# Shaping an antibody interface on a CcdB family protein

This site poses a problem of mixed chemistry. On the target, a CcdB family protein from Alteromonadaceae, hydrophobic side chains lie among acidic and basic ones, spread over strands and loops. An antibody Fv must cover the greasy patches without stranding nearby charges. All structures and binding changes here are computed, not measured in the laboratory.

Target: MNFTQFSLCEAYEQRLVILTNTLFNDVESILVAPIQIQAERILIKGLQIPLIINDTNCYVDLLDIATISKKNIKPVACSDLSEYRTAIKAGLDLLIDGF

Starting Fv: VH: QVQLQQSGAELVKPGASVKLSCKASGYTFTKFIMYWVKQRPGQGLEWIGEIQFYNGNTNFNEKFKSKATLTVDKSSSTAYMQLSSLTSEDSAVYYCTRGVTLAYWGQGTLVTVSA VL: DIQMTQSPASLSVSVGETVTITCRASENIDNGLAWYQQKQGKSPQLLVYAADYLGDGVPSRFSGSGSGTQYSLKINSLQSEDFGSYYCQHHEIGSYTFGGGTKLEIK

A model of the two together, with the target as the first chain:
Amino acid sequence: MNFTQFSLCEAYEQRLVILTNTLFNDVESILVAPIQIQAERILIKGLQIPLIINDTNCYVDLLDIATISKKNIKPVACSDLSEYRTAIKAGLDLLIDGF
Amino acid sequence: QVQLQQSGAELVKPGASVKLSCKASGYTFTKFIMYWVKQRPGQGLEWIGEIQFYNGNTNFNEKFKSKATLTVDKSSSTAYMQLSSLTSEDSAVYYCTRGVTLAYWGQGTLVTVSA
Amino acid sequence: DIQMTQSPASLSVSVGETVTITCRASENIDNGLAWYQQKQGKSPQLLVYAADYLGDGVPSRFSGSGSGTQYSLKINSLQSEDFGSYYCQHHEIGSYTFGGGTKLEIK
């Protein structure tokens, strides 16, 4: 199954955003991060990226990034999180580079 | 493989509270989300809320925010829904369901509110 | 809140016929739509997710289509086991609104 970077999918009963660039659509393992409901939590700035879906406060959890087999993903709504590219990329840089 | 076993039917009086359970068995992953759905007799389906099993975070249909409380017990893989201040409008079958696509459904628990 | 308007409310048909059930969202839901079948006395079962993807084990005579605010479920060559109720649902974080349902009855 082909995937699109910054789209949502389901795997392992979790809602995930795909981080692997779509240019690498022939790989078997893809990098993902879960989408969590924020509720009353205080987010870790830069590493838990806030977003709003249907008036619900959520976040992309870069502290829980993982690789999964792309055969296990199921498409969900045509949600596109590419507007969060800069914040997500900065969070990955922070994890790797410290800044 | 995933099976959701819900607690048995409840007959309760108006004004009381009831706590329904939904136990996941088979292969389970603790980061799943449990959803709850209401269906009054002869009526359609109405979502109540969701709970992220890993962290206990909830989100509700505004209609049910003051009616329902969702909790989880990770050690037993069981989700709970408490319904408070019961009225006849709360008489329904209540389902738990799992998966972002709602692919796995419990068998339903009938709640009857009767004086 | 997003409203889901499902039609028809009921439909009386014979085995072998082709049926179409429609679902209209009050605003664009970007294919965040699922279809469920519920047989009398049973739990709902997923048929279609993300507007046009079949659930696991769902017969190919079922198909979903649509975009934006207009969605349809089509059942080709209706079988006797297909009678029951059908529900559409807006399915996205924060919004899991079901349509009012369509009861599919044997003629």

Numbering is sequential along each chain, and antibody residues are labelled heavy or light. Each mutant is made from the running best, initially the starting Fv, and compared with it.

## Light G32D/E92D/S95G

Light E92, in CDR-L3, packs against target I53 and hydrogen-bonds to N54 and S79. Light G32 and S95 only graze target A77 and N54, respectively. Predicted binding is much weaker. The model finds no reliable complex, so the cause cannot be traced to any one substitution.

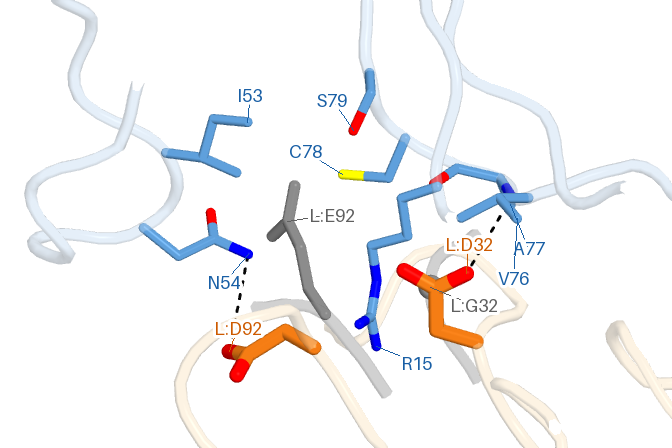
Light E92D and G32D near target I53, N54, A77 and S79, with old side chains gray, new ones orange and target residues blue. These views use one predicted model apiece and draw its polar contacts as dashes; the text counts only contacts that most of the models share.

## Heavy E50Y / light E92M

Heavy E50, in CDR-H2, rests on target I37, while light E92 bonds to target N54 and S79. The mutant is predicted to bind far more weakly. Again no dependable structure emerges. Methionine cannot reproduce the carboxylate's hydrogen bonds, but the bulky tyrosine could equally be responsible.

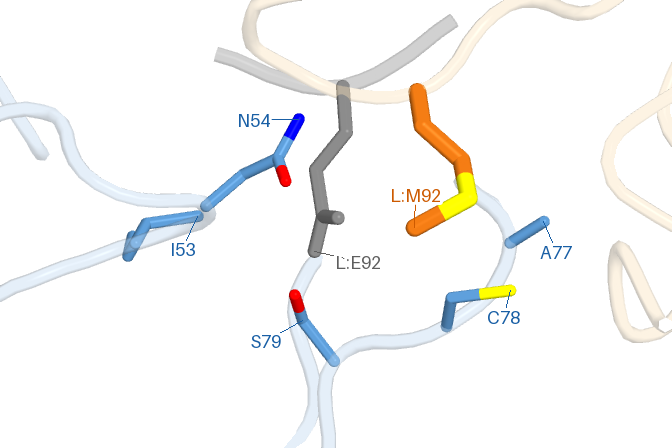
Light E92M beside target I53, N54 and S79.

## Heavy Q52S/V100Y

Heavy Q52 hydrogen-bonds to target Q36 and the backbone of I37. Heavy V100, in CDR-H3, lies against target E10, Q14 and R15. Predicted binding is essentially unchanged. The serine loses its hold, while the tyrosine trades Q14 for target L8 and V76 and keeps a backbone hydrogen bond to E10. Gains and losses may cancel, and the starting Fv stays.

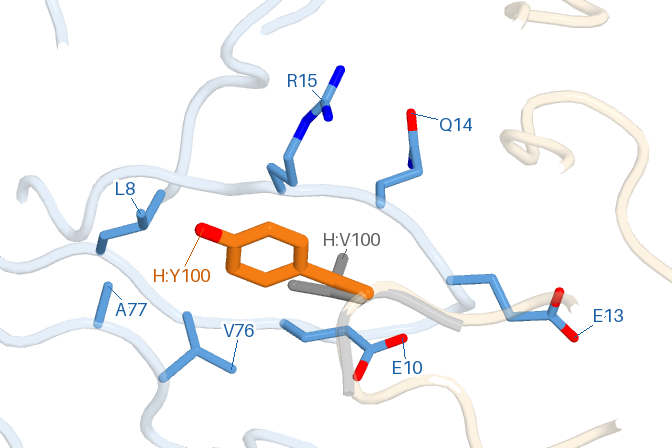
Heavy V100Y among target L8, E10, R15 and V76.

## Heavy N55S/R98Y

Heavy R98, in CDR-H3, forms a salt bridge with target E13, whereas heavy N55 merely brushes Q36, R41 and Y59 of the target. The pair is predicted to impair binding severely. No trustworthy pose remains to inspect, but removing the partner of E13 is the likelier cause.

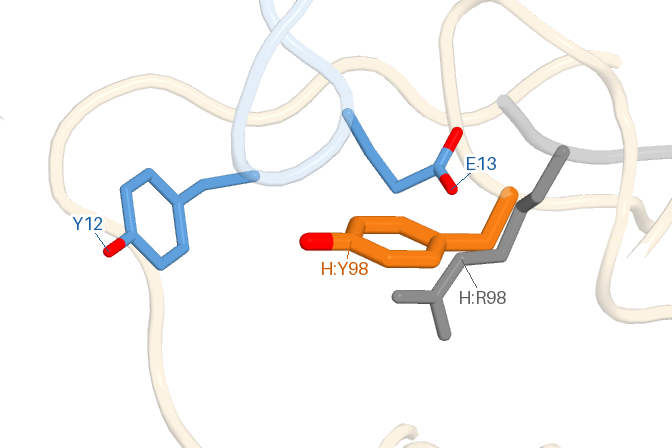
Heavy R98Y near target Y12 and E13.

## Heavy A103E / light D30N

Heavy A103, in CDR-H3, has no lasting target contact. Light D30, in CDR-L1, shares a backbone-to-backbone hydrogen bond with target C78. Predicted binding is stronger, and this mutant becomes the running best. Heavy E103 forms a salt bridge with target K74, and light N30 keeps the backbone bond while adding packing on C78. Either gain could offset the backbone bond that heavy V100 loses to target E10.

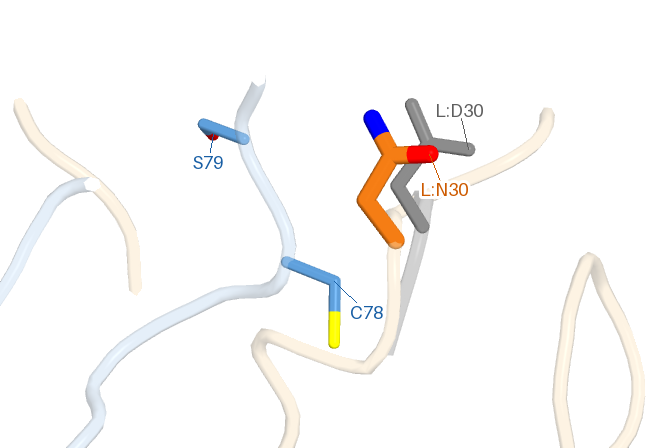
Light D30N beside target C78 and S79.

## Heavy Y27V/R98P

Heavy Y27, in CDR-H1, makes no persistent contact, while heavy R98 pairs with target E13. This mutant is predicted to bind more weakly. The valine also stays clear of the target, and the proline scarcely reaches E13. Two uncharged replacements of heavy R98 have now accompanied losses, suggesting that the salt bridge matters.

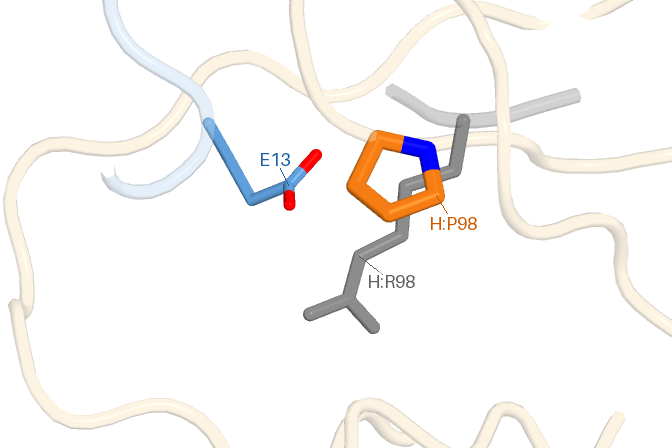
Heavy R98P opposite target E13.

## Heavy Y35N / light G32R

Heavy Y35, in CDR-H1, hydrogen-bonds to target R15, and light G32, in CDR-L1, lies just within reach of target A77. Predicted binding is far weaker. The short asparagine misses R15. The arginine packs on A77 and bonds to target S79, but light N30 loses its grip on C78. A side chain at light 32 may displace the loop, although the lost tyrosine could also contribute.

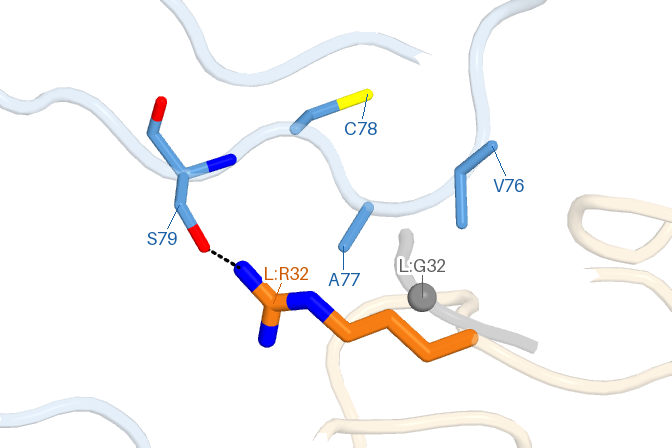
Light G32R near target A77, C78 and S79.

## Heavy L102F / light G55E

Neither heavy L102 in CDR-H3 nor light G55 in CDR-L2 contacts the target steadily. The substitutions are predicted to improve binding, and both enter the running best. Light E55 gives target K74 another acidic partner, and heavy V100 regains its backbone bond to target E10. The new salt bridge is the simplest explanation, but heavy F102, still out of contact, might help indirectly.

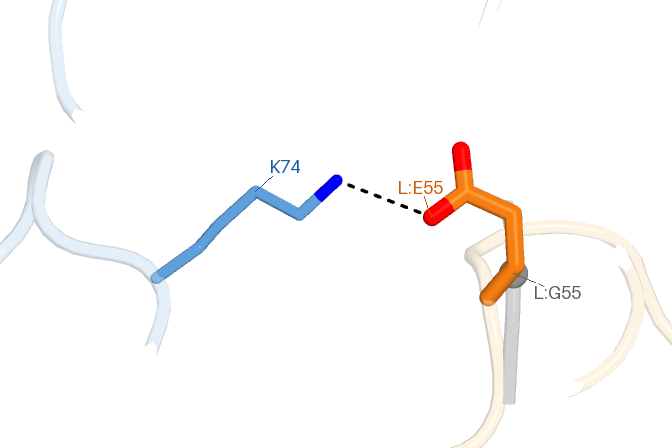
Light G55E beside target K74.

## Heavy Y27V/Y54P/N59Q

In CDR-H2, heavy Y54 packs on and hydrogen-bonds to target Q36, and heavy N59 lies against I37. Heavy Y27 now skims target Y12 and E13. Predicted binding holds level, so the running best stands. The proline gives up Q36, the glutamine moves to target T56, and the valine remains marginal. The tyrosine's contacts with Q36 appear dispensable or readily compensated.

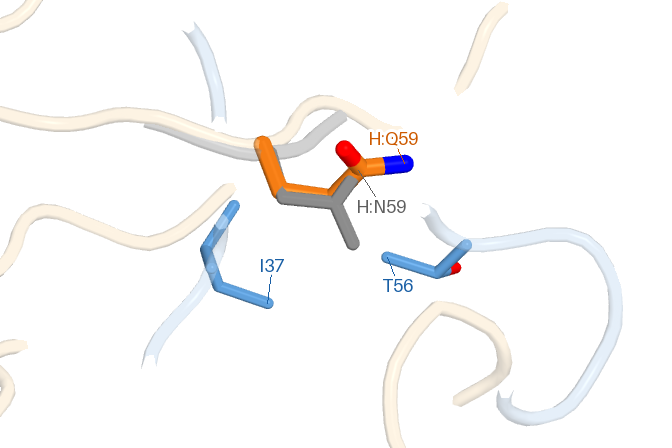
Heavy N59Q near target I37 and T56.

## Heavy T101L / light H91V/E92D

Heavy T101 has only slight contact with target E10 and K74, as does light H91 with target V76 and A77. Light E92 packs on target I53 and bonds to N54. The mutant is predicted to bind more tightly and takes over as the running best.

Heavy L101 packs against target K74 and V76, while light V91 stays peripheral. Light D92 retains the bond to N54, and neighbouring light I93 gains contact with target L8 and I35. Better hydrophobic packing probably explains the gain, though credit cannot be divided. Since E92D is tolerated here, suspicion in the first mutant shifts toward light G32D or S95G.

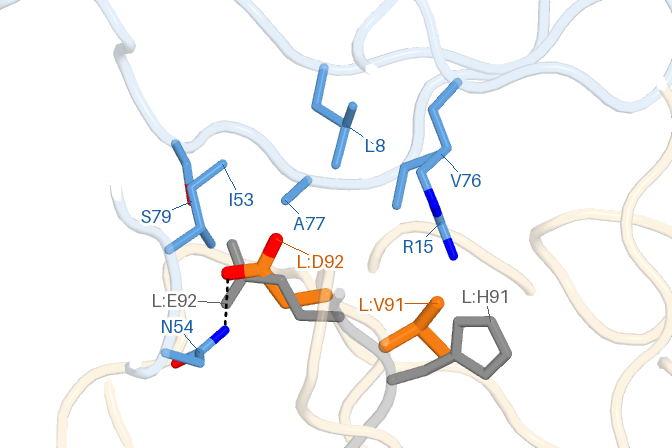
Light E92D and H91V near target I53, N54, V76 and A77.

## Heavy Q52E / light Y53H/S95A

Heavy Q52 contacts target Q36 and I37. Light Y53, in CDR-L2, covers target M1 and P75, and light S95 rests on target N54. Predicted binding is about the same, and nothing is carried forward. The histidine keeps P75 and the alanine keeps N54. Heavy E52 forms a salt bridge with target R15, but light Y96 loses its hydrogen bond to that arginine, so one partner may simply replace another.

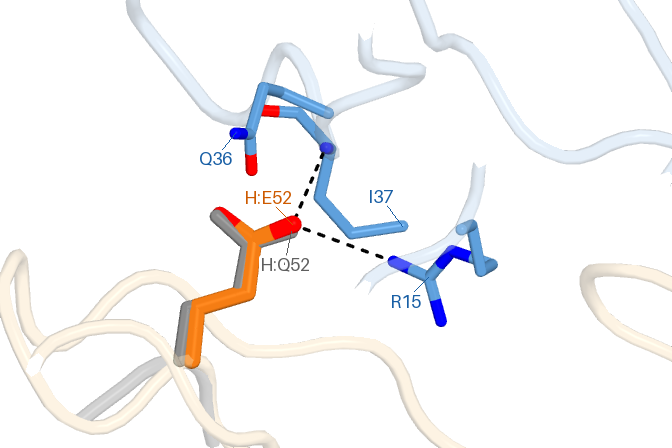
Heavy Q52E among target R15, Q36 and I37.

## Heavy G99S / light S95K

Heavy G99, in CDR-H3, sits at the edge of contact with target E10 and E13, and light S95 packs on target N54. Predicted binding is weaker. Both new residues keep much the same contacts, but heavy V100 loses its backbone bond to E10 and its packing on target Q14. A side chain at heavy 99 may disturb the loop, though the lysine is not cleared.

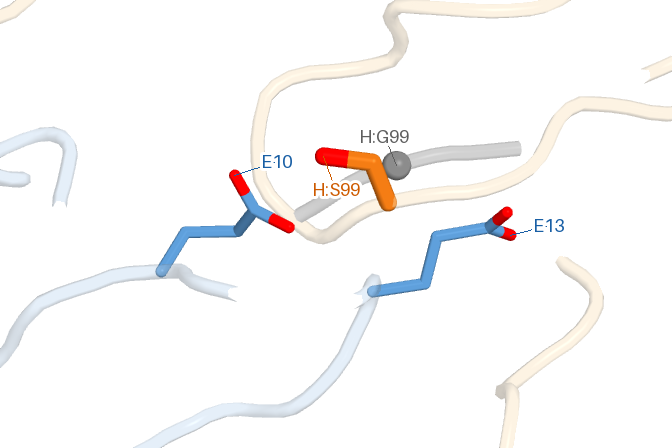
Heavy G99S near target E10 and E13.

## Light I29S/I93E

Light I29, in CDR-L1, has no stable target contact. Light I93 nestles among target L8, R15, I35, I53, T56 and C58, with a backbone hydrogen bond to N54. These changes are predicted to impair binding greatly. The glutamate forms a salt bridge with R15 but loses L8, I35 and C58, and heavy E50 loses the salt bridge it had acquired with R15. A carboxylate probably suits this largely nonpolar pocket poorly, and the serine may also loosen CDR-L1.

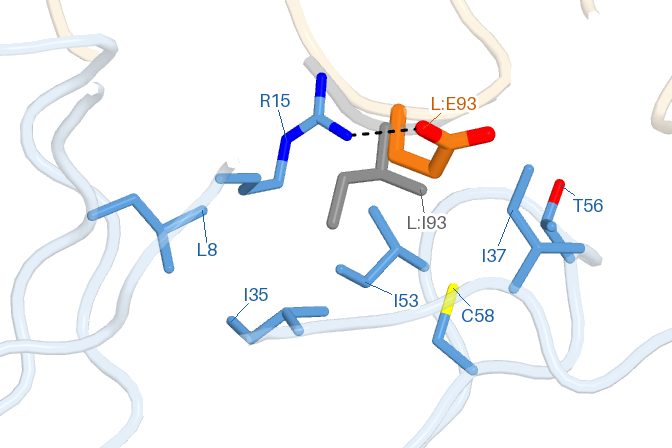
Light I93E among target L8, R15, I35, I53 and C58.

## Light H90I/G94S

These CDR-L3 residues make only glancing contacts, light H90 with target N54 and light G94 with N54 and T56. The mutant is predicted to bind more weakly. The isoleucine just reaches target C78 and the serine hydrogen-bonds to T56, but light I93 slips off target L8 and T56. Either substitution may reshape the loop that seats light I93.

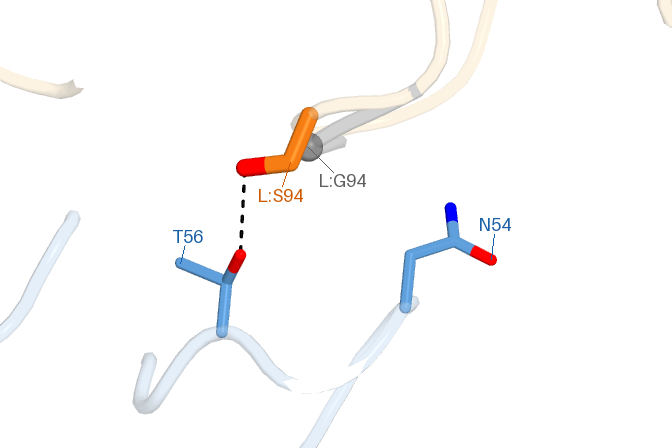
Light G94S beside target N54 and T56.

## Heavy G99Y / light Y53M

Heavy G99 lies lightly against target E10 and E13, and light Y53 packs on target M1 and P75. Predicted binding is weaker. The new tyrosine packs on both glutamates, yet heavy V100 again loses target Q14, which hints that heavy 99 needs to remain glycine. The methionine also abandons P75, a contact that histidine preserved, offering a second explanation.

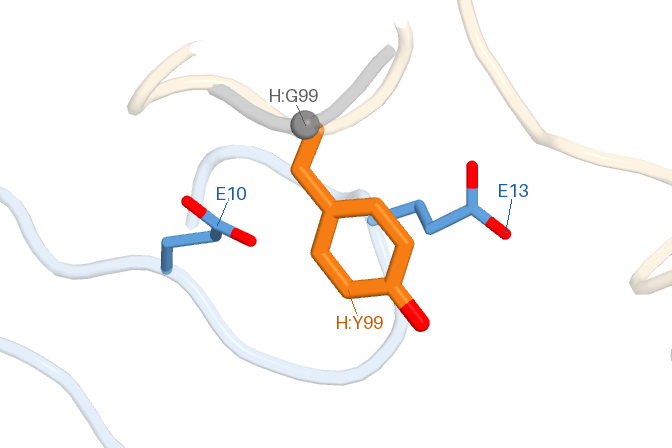
Heavy G99Y against target E10 and E13.

## Light G32V/D92F

Light G32 skirts target V76 and A77, and light D92 hydrogen-bonds to target N54. The pair is predicted to impair binding sharply. The valine packs on A77 and the phenylalanine on target L8, I53 and N54, but the side-chain bond to N54 disappears. The heavy chain also loses the E50 salt bridge, the V100 backbone bond and the packing of L101 on target K74. Added bulk may shift the whole Fv.

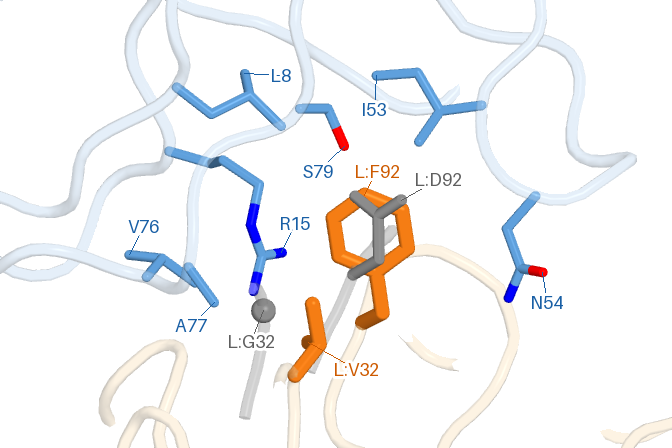
Light D92F and G32V near target L8, I53, N54 and A77.

## Heavy Q52E / light D52N

Heavy Q52 bonds to target Q36 and packs on I37, while light D52, in CDR-L2, makes no regular contact. Predicted binding shows no clear change, and the running best remains. The asparagine stays off the target. Heavy E52 again pairs with target R15 as light Y96 lets go, supporting the idea of an even exchange.

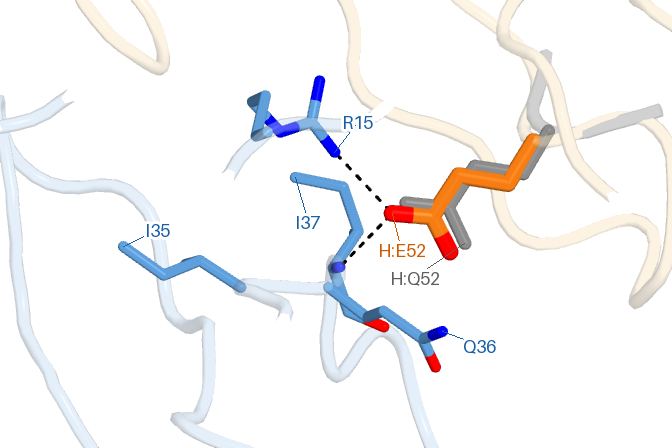
Heavy Q52E with target R15, Q36 and I37.

## The resulting design

The best design carries heavy T101L/L102F/A103E and light D30N/G55E/H91V/E92D. Its interface is modelled with confidence, and its predicted binding is much stronger than that of the starting Fv.

Final Fv: VH: QVQLQQSGAELVKPGASVKLSCKASGYTFTKFIMYWVKQRPGQGLEWIGEIQFYNGNTNFNEKFKSKATLTVDKSSSTAYMQLSSLTSEDSAVYYCTRGVLFEYWGQGTLVTVSA VL: DIQMTQSPASLSVSVGETVTITCRASENINNGLAWYQQKQGKSPQLLVYAADYLEDGVPSRFSGSGSGTQYSLKINSLQSEDFGSYYCQHVDIGSYTFGGGTKLEIK

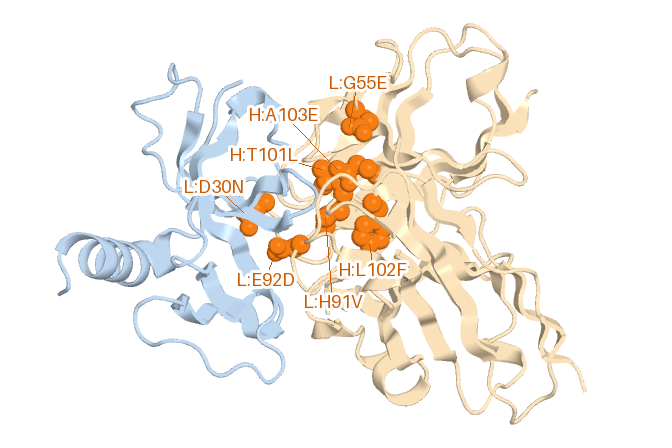
The final complex, with the target pale blue, the Fv pale orange and side chains that differ from the start as orange spheres.

## What the target asks of a binder

Most substitutions come in groups, so these preferences are inferences. The predictions favor hydrophobic side chains at two places: isoleucine at light 93, in the pocket lined by target L8, I35, I53 and C58, and leucine at heavy 101, against target K74 and V76. They favor complementary charges around these, with arginine at heavy 98 for target E13 and glutamates at heavy 103 and light 55 for K74. They also favor keeping an acid at light 92 to hydrogen-bond with target N54, a ring at light 53 over P75, and the backbone bond from light 30 to C78.

The predictions disfavor a charge at light 93, an uncharged residue at heavy 98, and side chains in place of the glycines at light 32, heavy 99 and perhaps light 94. Target R15, already served by heavy E50 and light Y96, appears to gain nothing from another acid. Above all, they favor new contacts that leave the existing ones in place.